Designing a minibinder for a bacterial peptidyl-prolyl cis-trans isomerase

A histidine stands at the edge of a hydrophobic patch on the target, a bacterial peptidyl-prolyl cis-trans isomerase. The starting binder, 63 residues long, meets this site with an N-terminal loop and two helices.

Target sequence: MVIIEMENGGVMKAELYPETAPKTVENFIKLVKEGFYDGLIFHRVIPGFMIQGGCPEGTGMGGPGYSIFGEFEQNGFPNPVKHTRGVLSMARAMDPDSAGSQFFIMHEAAPHLDGSYAAFGKVVEGMEVVDQIASQPTDRNDRPKEEQKIRRITIE

Starting binder sequence: MEEYFDPFLMFLFFMQMFEKFLRQLRRARNPEEREEVLRRMRRLMRRFYRFMQRFRERLRRRR

Computed backbone of the complex, before any changes:
């Protein structure tokens, strides 16, 4: 179980699926324990779709300096998790093995992502915080006009 | 940095939304519901066009 605390006081709790996406979860927990996500933002927010964060630069360009294997069906790895409301999944470039630190949380279900992204967890408490972040006014690049900053992520 | 440019997620989002609106258009029961769906589709098409312009600009800058 991970606790995502927003700087403004919002709290989200997510369960992780290590049996489904073992390397993805291992990497996420490693970054959490290192404080990698502390102070980072949700830099891309699309209402009706998802909120995306975990970029150390806050730009969507960057990661932890390495990539992990893409644990999803189209990359030859069984991952039956559907991208339903609250699911956590790894952002990536076109290369299926390009995920690093960036992740997104589903605001609403998006079945077209199923089998193409490494879903690795789900919000179990605090979906109203995800809804609040998803509703923030954004610029033309989907960046919230008021920063949606993660105070810290901890393991429970 | 180029490795985290992820246009694929956005293409899938647009595909999902276009299919959703097409289904809603087929199910519209009256002209008012039909026009509302068409309005949403037009907004989505404008967003897709802007995304495509930014995508093309990023490809040019990589050269």
């Amino acid at each position: 179980m991970v606790i995502i605390e927003m700087e403004n006081g919002g709290v989200m709790k997510a369960e992780l699926y290590p049996e489904t996406a073992p390397k993805t979860v291992e990497n996420f927990i490693k970054l959490v324990k290192e404080g990698f996500y502390d102070g980072l933002i949700f830099h891309r927010v699309i209402p009706g779709f998802m909120i995306q964060g975990g970029c150390p630069e806050g730009t969507g360009m960057g990661g932890p300096g390495y990539s992990i294997f893409g644990e999803f069906e189209q990359n030859g790895f069984p991952n039956p998790v559907k991208h339903t409301r609250g699911v956590l999944s790894m952002a990536r470039a076109m290369d299926p093995d390009s995920a690093g630190s960036q992740f997104f949380i589903m605001h609403e279900a998006a079945p077209h992502l199923d089998g193409s992204y490494a879903a690795f967890g789900k919000v179990v408490e605090g979906m109203e915080v995800v809804d609040q972040i998803a509703s923030q006014p954004t610029d033309r690049n989907d960046r919230p006009k008021e920063e949606q900053k993660i105070r810290r992520i901890t393991i429970e | 940095m180029e490795e985290y440019f992820d246009p694929f997620l956005m293409f899938l989002f647009f595909m999902q939304m276009f299919e959703k609106f097409l289904r809603q258009l087929r199910r519209a029961r009256n002209p008012e519901e039909r026009e509302e769906v068409l309005r949403r589709m037009r907004r989505l098409m404008r967003r897709f066009y802007r995304f495509m312009q930014r995508f093309r600009e990023r490809l040019r800058r990589r050269r």

All structures and outcomes here are computed from a model, so they are plausible predictions that no measurement has confirmed.

The binder's first helix runs past that histidine, target H112, and covers target I46, F49, F104, L113 and Y117. Its second helix passes target R140 and D142. Every change is made in the binder, and each variant is compared with the baseline, the best design so far.

1. Problem: What do R50Q and R58Y do in the second helix? Solution: Predicted binding stays about the same, and the baseline stands. Q50 removes a positive charge from beside target R140 but finds no steady partner, while Y58 loses a faint contact with target M61. The apparent repulsion at position 50 may cost little.

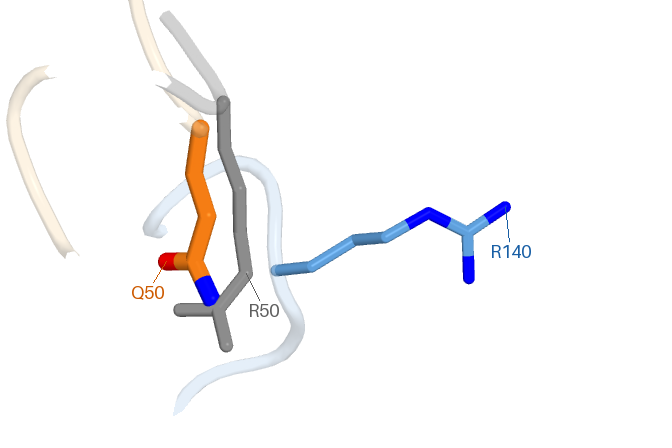
R50Q is shown near target R140, with the old side chain gray, the new one orange and the target blue. Throughout, dashed lines are the polar contacts of just the one model drawn; the text follows the consensus of the predictions, so the two can differ.

2. Problem: How does the binder fare with L12R and K20E in the first helix and R47A in the second? Solution: It is predicted to bind more weakly. In the baseline, L12 rests on target L113, K20 grazes target E108, and R47 forms a salt bridge with target D142. The variant cannot be placed reliably, but each change has a plausible cost: a charge against a hydrophobic surface, an acid near another acid, and a lost ion pair.

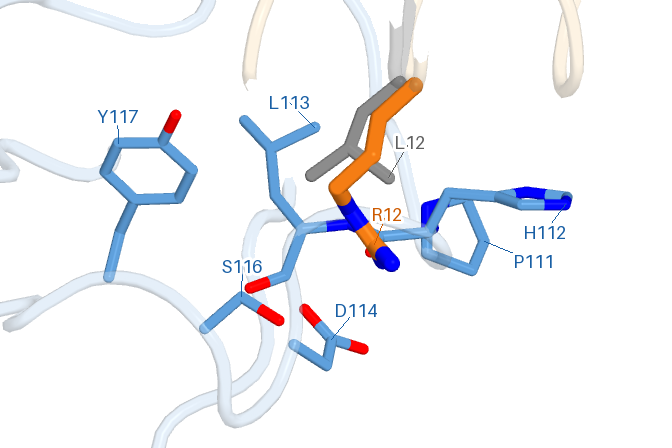
L12R is overlaid on the baseline pose, near target H112, L113 and Y117.

3. Problem: What follows from D6R in the loop, L9W in the first helix and R47K in the second? Solution: The modelled interface deteriorates sharply, leaving no dependable pose. L9 normally nestles among target F49, F104, L113 and Y117, where tryptophan may be too large. D6R would also put a positive charge beside target R92. K47 keeps the charge that pairs with target D142, making it the least likely culprit.

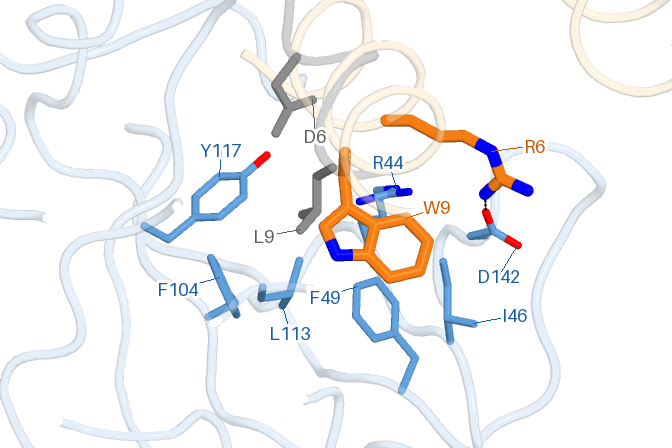
L9W and D6R appear with target R44, F49, F104, L113 and Y117.

4. Problem: What is the effect of M10F and F13Y, both in the first helix? Solution: The variant is a poorer predicted binder. Baseline M10 lies against target R44 and I46, and F13 against target I46 and F49. A rigid ring at 10 or an added hydroxyl at 13 might disturb this shared surface, but the new pose is uncertain and neither change is isolated.

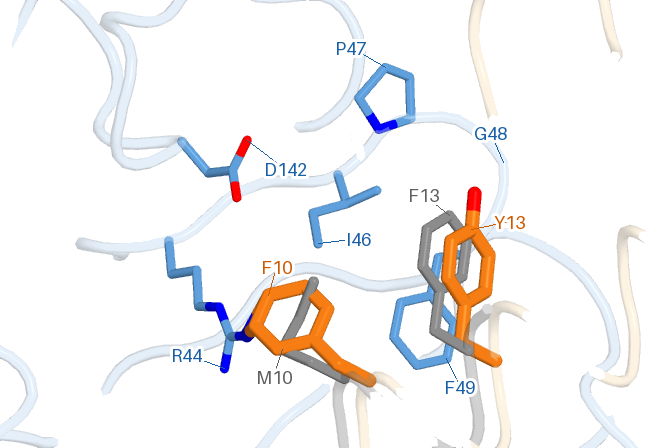
F13Y and M10F are drawn with target R44, I46 and F49.

5. Problem: How do M15Y in the first helix and R54H in the second affect the design? Solution: Expected affinity is essentially unchanged, so neither is kept. Y15 leans on target H112, which methionine only brushes. H54 gives up a hydrogen bond to target N141 and also ends a close approach of like charges at target R140. These effects may cancel, or each may be small.

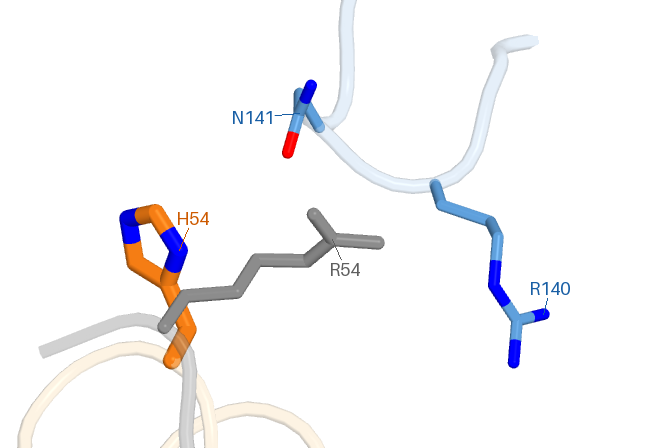
R54H is shown beside target R140 and N141.

6. Problem: What happens when the first helix takes L9F and K20R? Solution: The modelled interface improves, and both changes enter the baseline. F9 retains leucine's contacts, including the backbone hydrogen bond to target Y117, and also reaches target M50, suggesting a better-filled pocket. Where K20 hardly meets target E108, R20 forms a salt bridge with it and hydrogen bonds to the backbone of target G48 and A109. Binder D6 also gains contact with target A93. Either change, or both, could account for the gain.

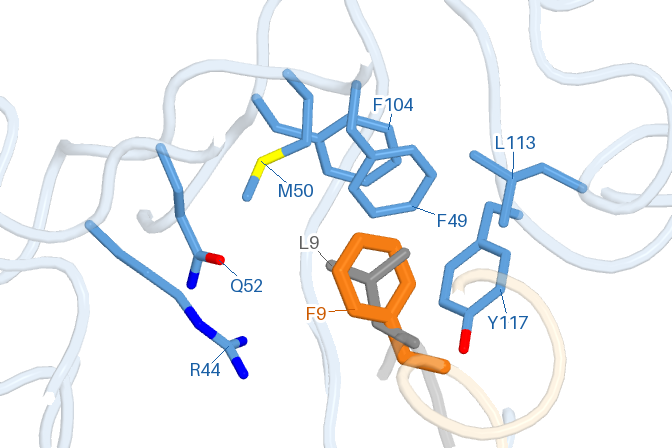
L9F is shown among target F49, M50, F104, L113 and Y117.

7. Problem: What comes of F8N and Q16H in the first helix? Solution: Together they are expected to reduce affinity. F8 covers target M94, S116 and Y117, whereas the small, polar N8 only skims Y117. H16 touches target P111 and H112 but lacks glutamine's hydrogen bond to the H112 backbone. Although binder R54 gains a contact, L12, M15 and E19 all lose interactions, which suggests that the first helix sits less snugly.

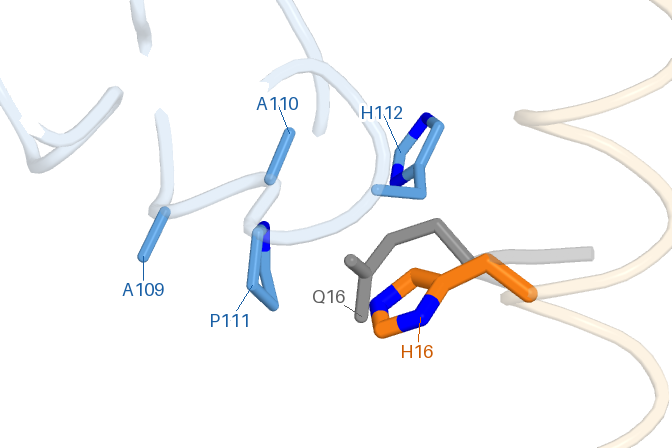
Q16H appears beside target A110, P111 and H112.

8. Problem: How does the first helix respond to F9L with E19Q? Solution: The variant is expected to be a much weaker binder, and its placement is unresolved. Leucine withdraws the ring that reaches target M50, while glutamine neutralizes the side chain that hydrogen bonds to target H112. Since the starting design docks with L9, E19Q probably contributes to the loss.

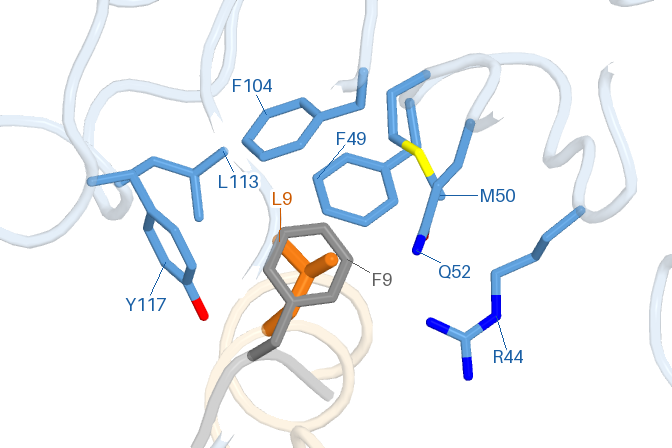
F9L is drawn with target F49, M50, F104 and L113.

9. Problem: Where do the first-helix changes F9Q and F13W leave the design? Solution: Predicted binding is far weaker, with no trustworthy pose. Glutamine would bring a polar amide into the hydrophobic pocket that F9 fills, probably without enough partners to repay the loss of water. Tryptophan may also be too bulky for F13's place on target I46 and F49.

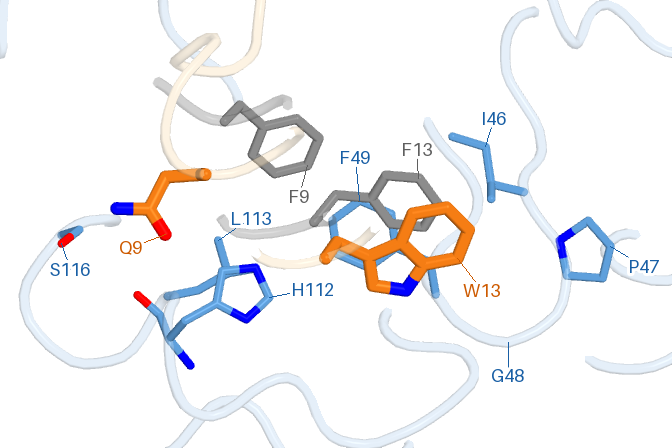
F9Q and F13W are shown with target I46, F49, H112 and L113.

10. Problem: What results from D6W in the loop and E19S in the first helix? Solution: This is a much poorer predicted binder, and it has no settled position. Baseline D6 fits against target R92 and A93 and hydrogen bonds to target Y117, while E19 bonds to target H112. A large indole and a short serine could undo these polar links on opposite sides of the pocket.

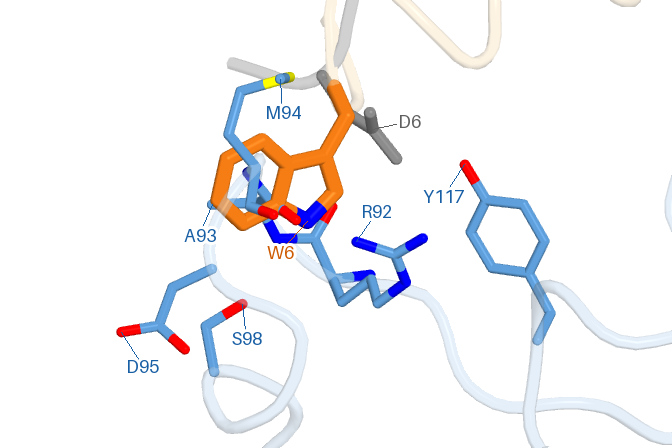
D6W is superimposed on the baseline pose, near target R92, A93 and Y117.

11. Problem: What do M10Y and Q16L do in the first helix? Solution: They are expected to reduce affinity greatly, and the new contacts cannot be read with confidence. Leucine cannot make Q16's hydrogen bond to the backbone of target H112. M10 now only grazes target R44, yet this variant and variant 4 both lose ground with a ring there, so space may be limited.

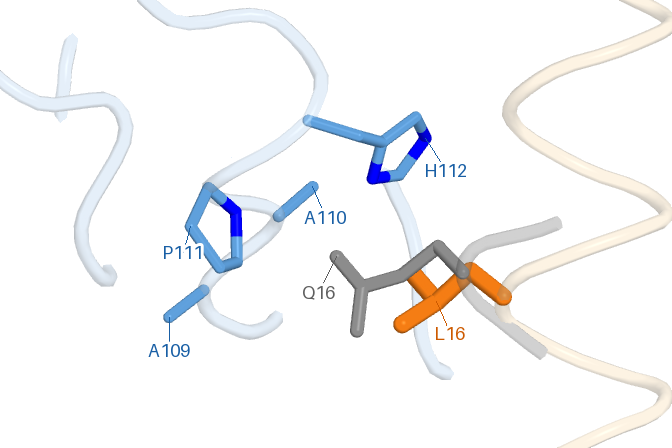
Q16L is drawn beside target A110, P111 and H112.

12. Problem: How does Y4G in the loop, paired with R20K in the first helix, compare with the baseline? Solution: The modelled interface holds about level, and neither change is adopted. Y4's packing against target A91, R92 and Q102 and its hydrogen bond to target S98 give way to a backbone hydrogen bond between G4 and target G60. K20 loses arginine's bonds to the target backbone but keeps the salt bridge to target E108. The loop seems adaptable, and positive charge may suffice at 20.

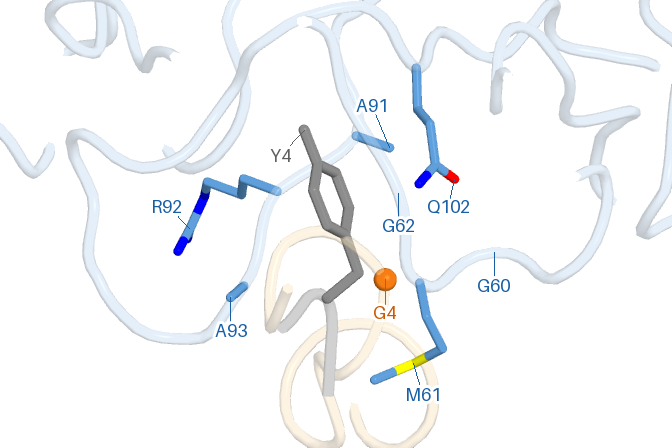
Y4G appears with target G60, A91, R92 and Q102.

13. Problem: What is the outcome of F9L with L12T, a helical turn apart? Solution: The variant is predicted to bind more weakly. L9 stays against target F49, L113 and Y117 but no longer reaches target M50 or F104. T12 keeps leucine's partners, target H112 and L113, and binder Q16 moves its hydrogen bond from the backbone of target H112 to that of A109. An underfilled pocket is a likely cause, though the more polar threonine may share responsibility.

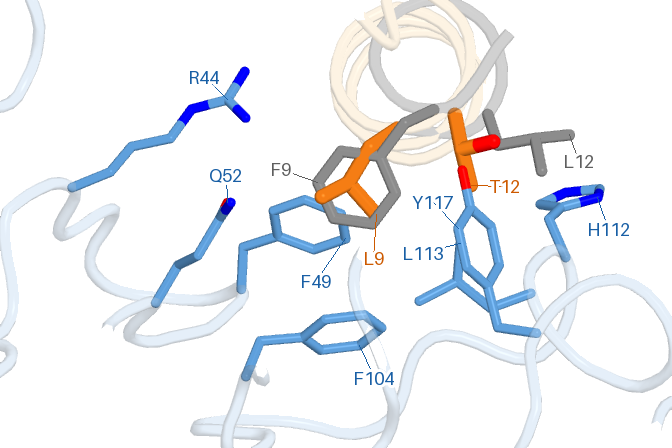
F9L and L12T are shown among target F49, F104, H112 and L113.

14. Problem: What happens with F13Y in the first helix and R47K and R58W in the second? Solution: The result is a better predicted binder and becomes the baseline. The contacts do not explain why. Y13 still lies on target I46 and F49, K47 still pairs with target D142, and W58 has no stable partner, while binder D6 and L12 lose some packing. In hindsight, the losses in variants 3 and 4 probably owe more to the changes accompanying R47K and F13Y.

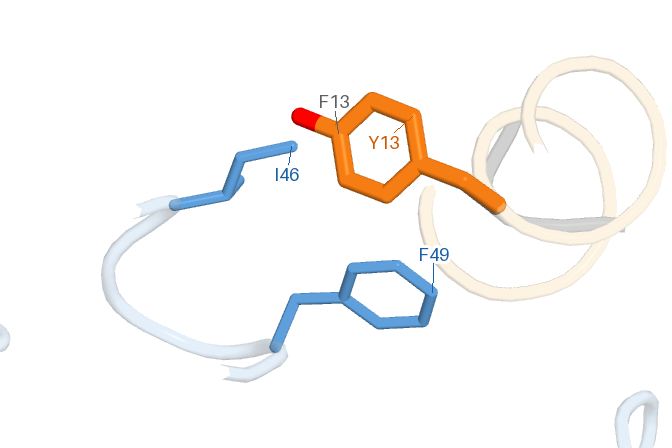
F13Y is drawn against target I46 and F49.

15. Problem: How does the design fare with D6M in the loop, F9Y in the first helix and R50K in the second? Solution: The modelled interface deteriorates severely, and no reliable pose emerges. Tyrosine would add a hydroxyl to F9's largely nonpolar pocket, where burying it could be costly. D6M removes an acid lying lightly against target R92 and may also matter. K50 simply preserves the charge near target R140.

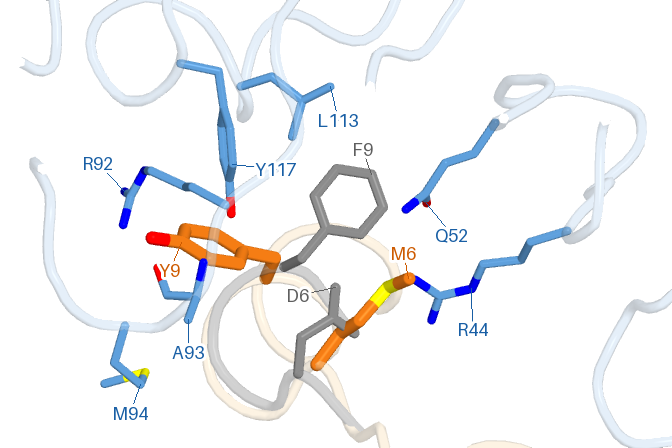
F9Y and D6M are overlaid on the baseline pose, with target R44, R92, L113 and Y117.

16. Problem: What follows from Y13R in the first helix with R50K in the second? Solution: The variant is expected to be a far weaker binder, with its docking left uncertain. Arginine replaces the ring covering target I46 and F49 with a flexible, charged chain. That mismatch seems a likelier cause than the conservative swap near target R140, although R50K is never tested alone.

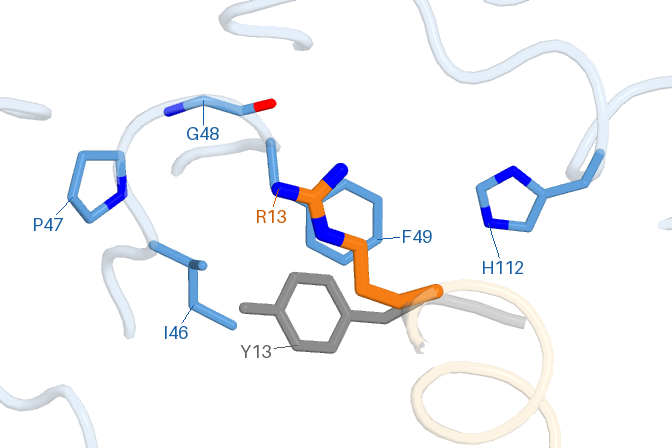
Y13R appears near target I46, G48 and F49.

17. Problem: What is the effect of M10L in the first helix and K47I in the second? Solution: Predicted affinity falls steeply, and the binder cannot be positioned with confidence. Isoleucine cannot maintain K47's salt bridge with target D142, which may tether the second helix. M10 has only glancing contact with target R44, but a branched leucine could still fit badly there.

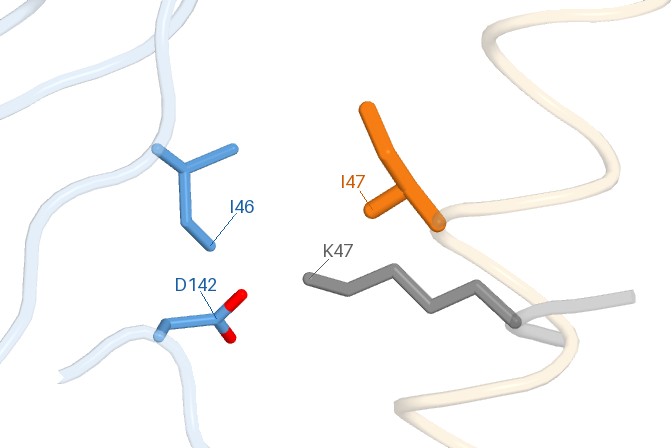
K47I is shown with target I46 and D142.

18. Problem: What comes of R20M in the first helix and K47D in the second? Solution: The variant is predicted to bind much more weakly and has no clear pose. Methionine cannot reproduce R20's salt bridge with target E108 or its hydrogen bonds to target G48 and A109. D47 would face target D142 with a like charge. Losing both ion pairs plausibly explains the result.

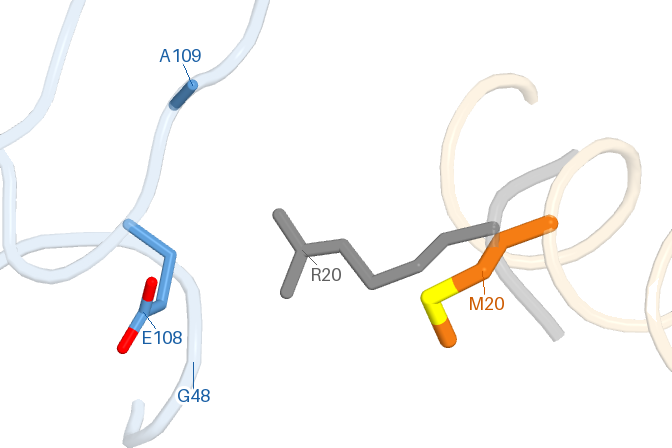
R20M is drawn near target G48, E108 and A109.

19. Problem: How do E3K in the loop and Q16H in the first helix affect the design? Solution: They are expected to enhance affinity, and both are kept. Position 3 trades a faint contact with target M61 for one with target A93. H16 stays on target A110, adds target F49, and hydrogen bonds to the backbone of target G48 instead of H112. Binder R20 loses its own bond to G48, and packing shifts at binder Y4, D6, F8 and L12. Histidine sits differently here than in variant 7, so its value probably depends on its neighbours, and E3K may contribute too.

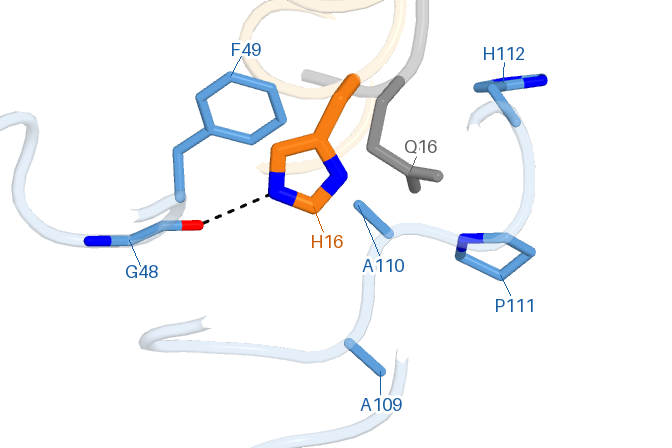
Q16H appears among target G48, F49, A110 and H112.

Variant 19 is the best design overall, carrying E3K, L9F, F13Y, Q16H, K20R, R47K and R58W. It is a far better predicted binder than the start. Its interface is modelled with confidence, and W58 now rests on target M94.

Final binder sequence: MEKYFDPFFMFLYFMHMFERFLRQLRRARNPEEREEVLRRMRRLMRKFYRFMQRFREWLRRRR

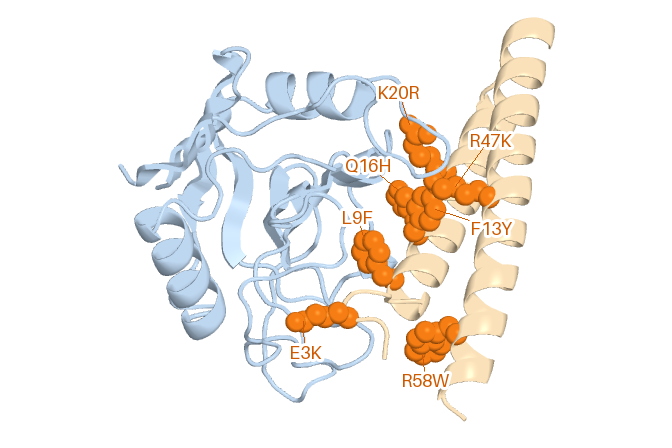
The final complex shows the target in pale blue, the binder in pale orange, and side chains that differ from the start as orange spheres.

Against this target, the predictions favor a first helix anchored by phenylalanine at binder position 9, in the pocket formed by target F49, M50, F104, L113 and Y117. Around it they favor phenylalanine at 8 against target Y117, leucine at 12 against target L113, and tyrosine or phenylalanine at 13 over target I46 and F49.

At the rim, the favored designs use polar side chains: aspartate at 6 near target R92 and Y117, histidine or glutamine at 16 to bond with the target backbone, and glutamate at 19 for target H112. Arginine or lysine at 20 and 47 pairs with target E108 and D142, respectively. Binder positions 4, 15, 54 and 58 appear more forgiving.

Because the changes always come in groups, what to avoid is inferred. The predictions disfavor smaller, larger or more polar replacements for F9, a charge at 12 or 13, aromatic rings at 10, and the loss of positive charge at 20 or 47.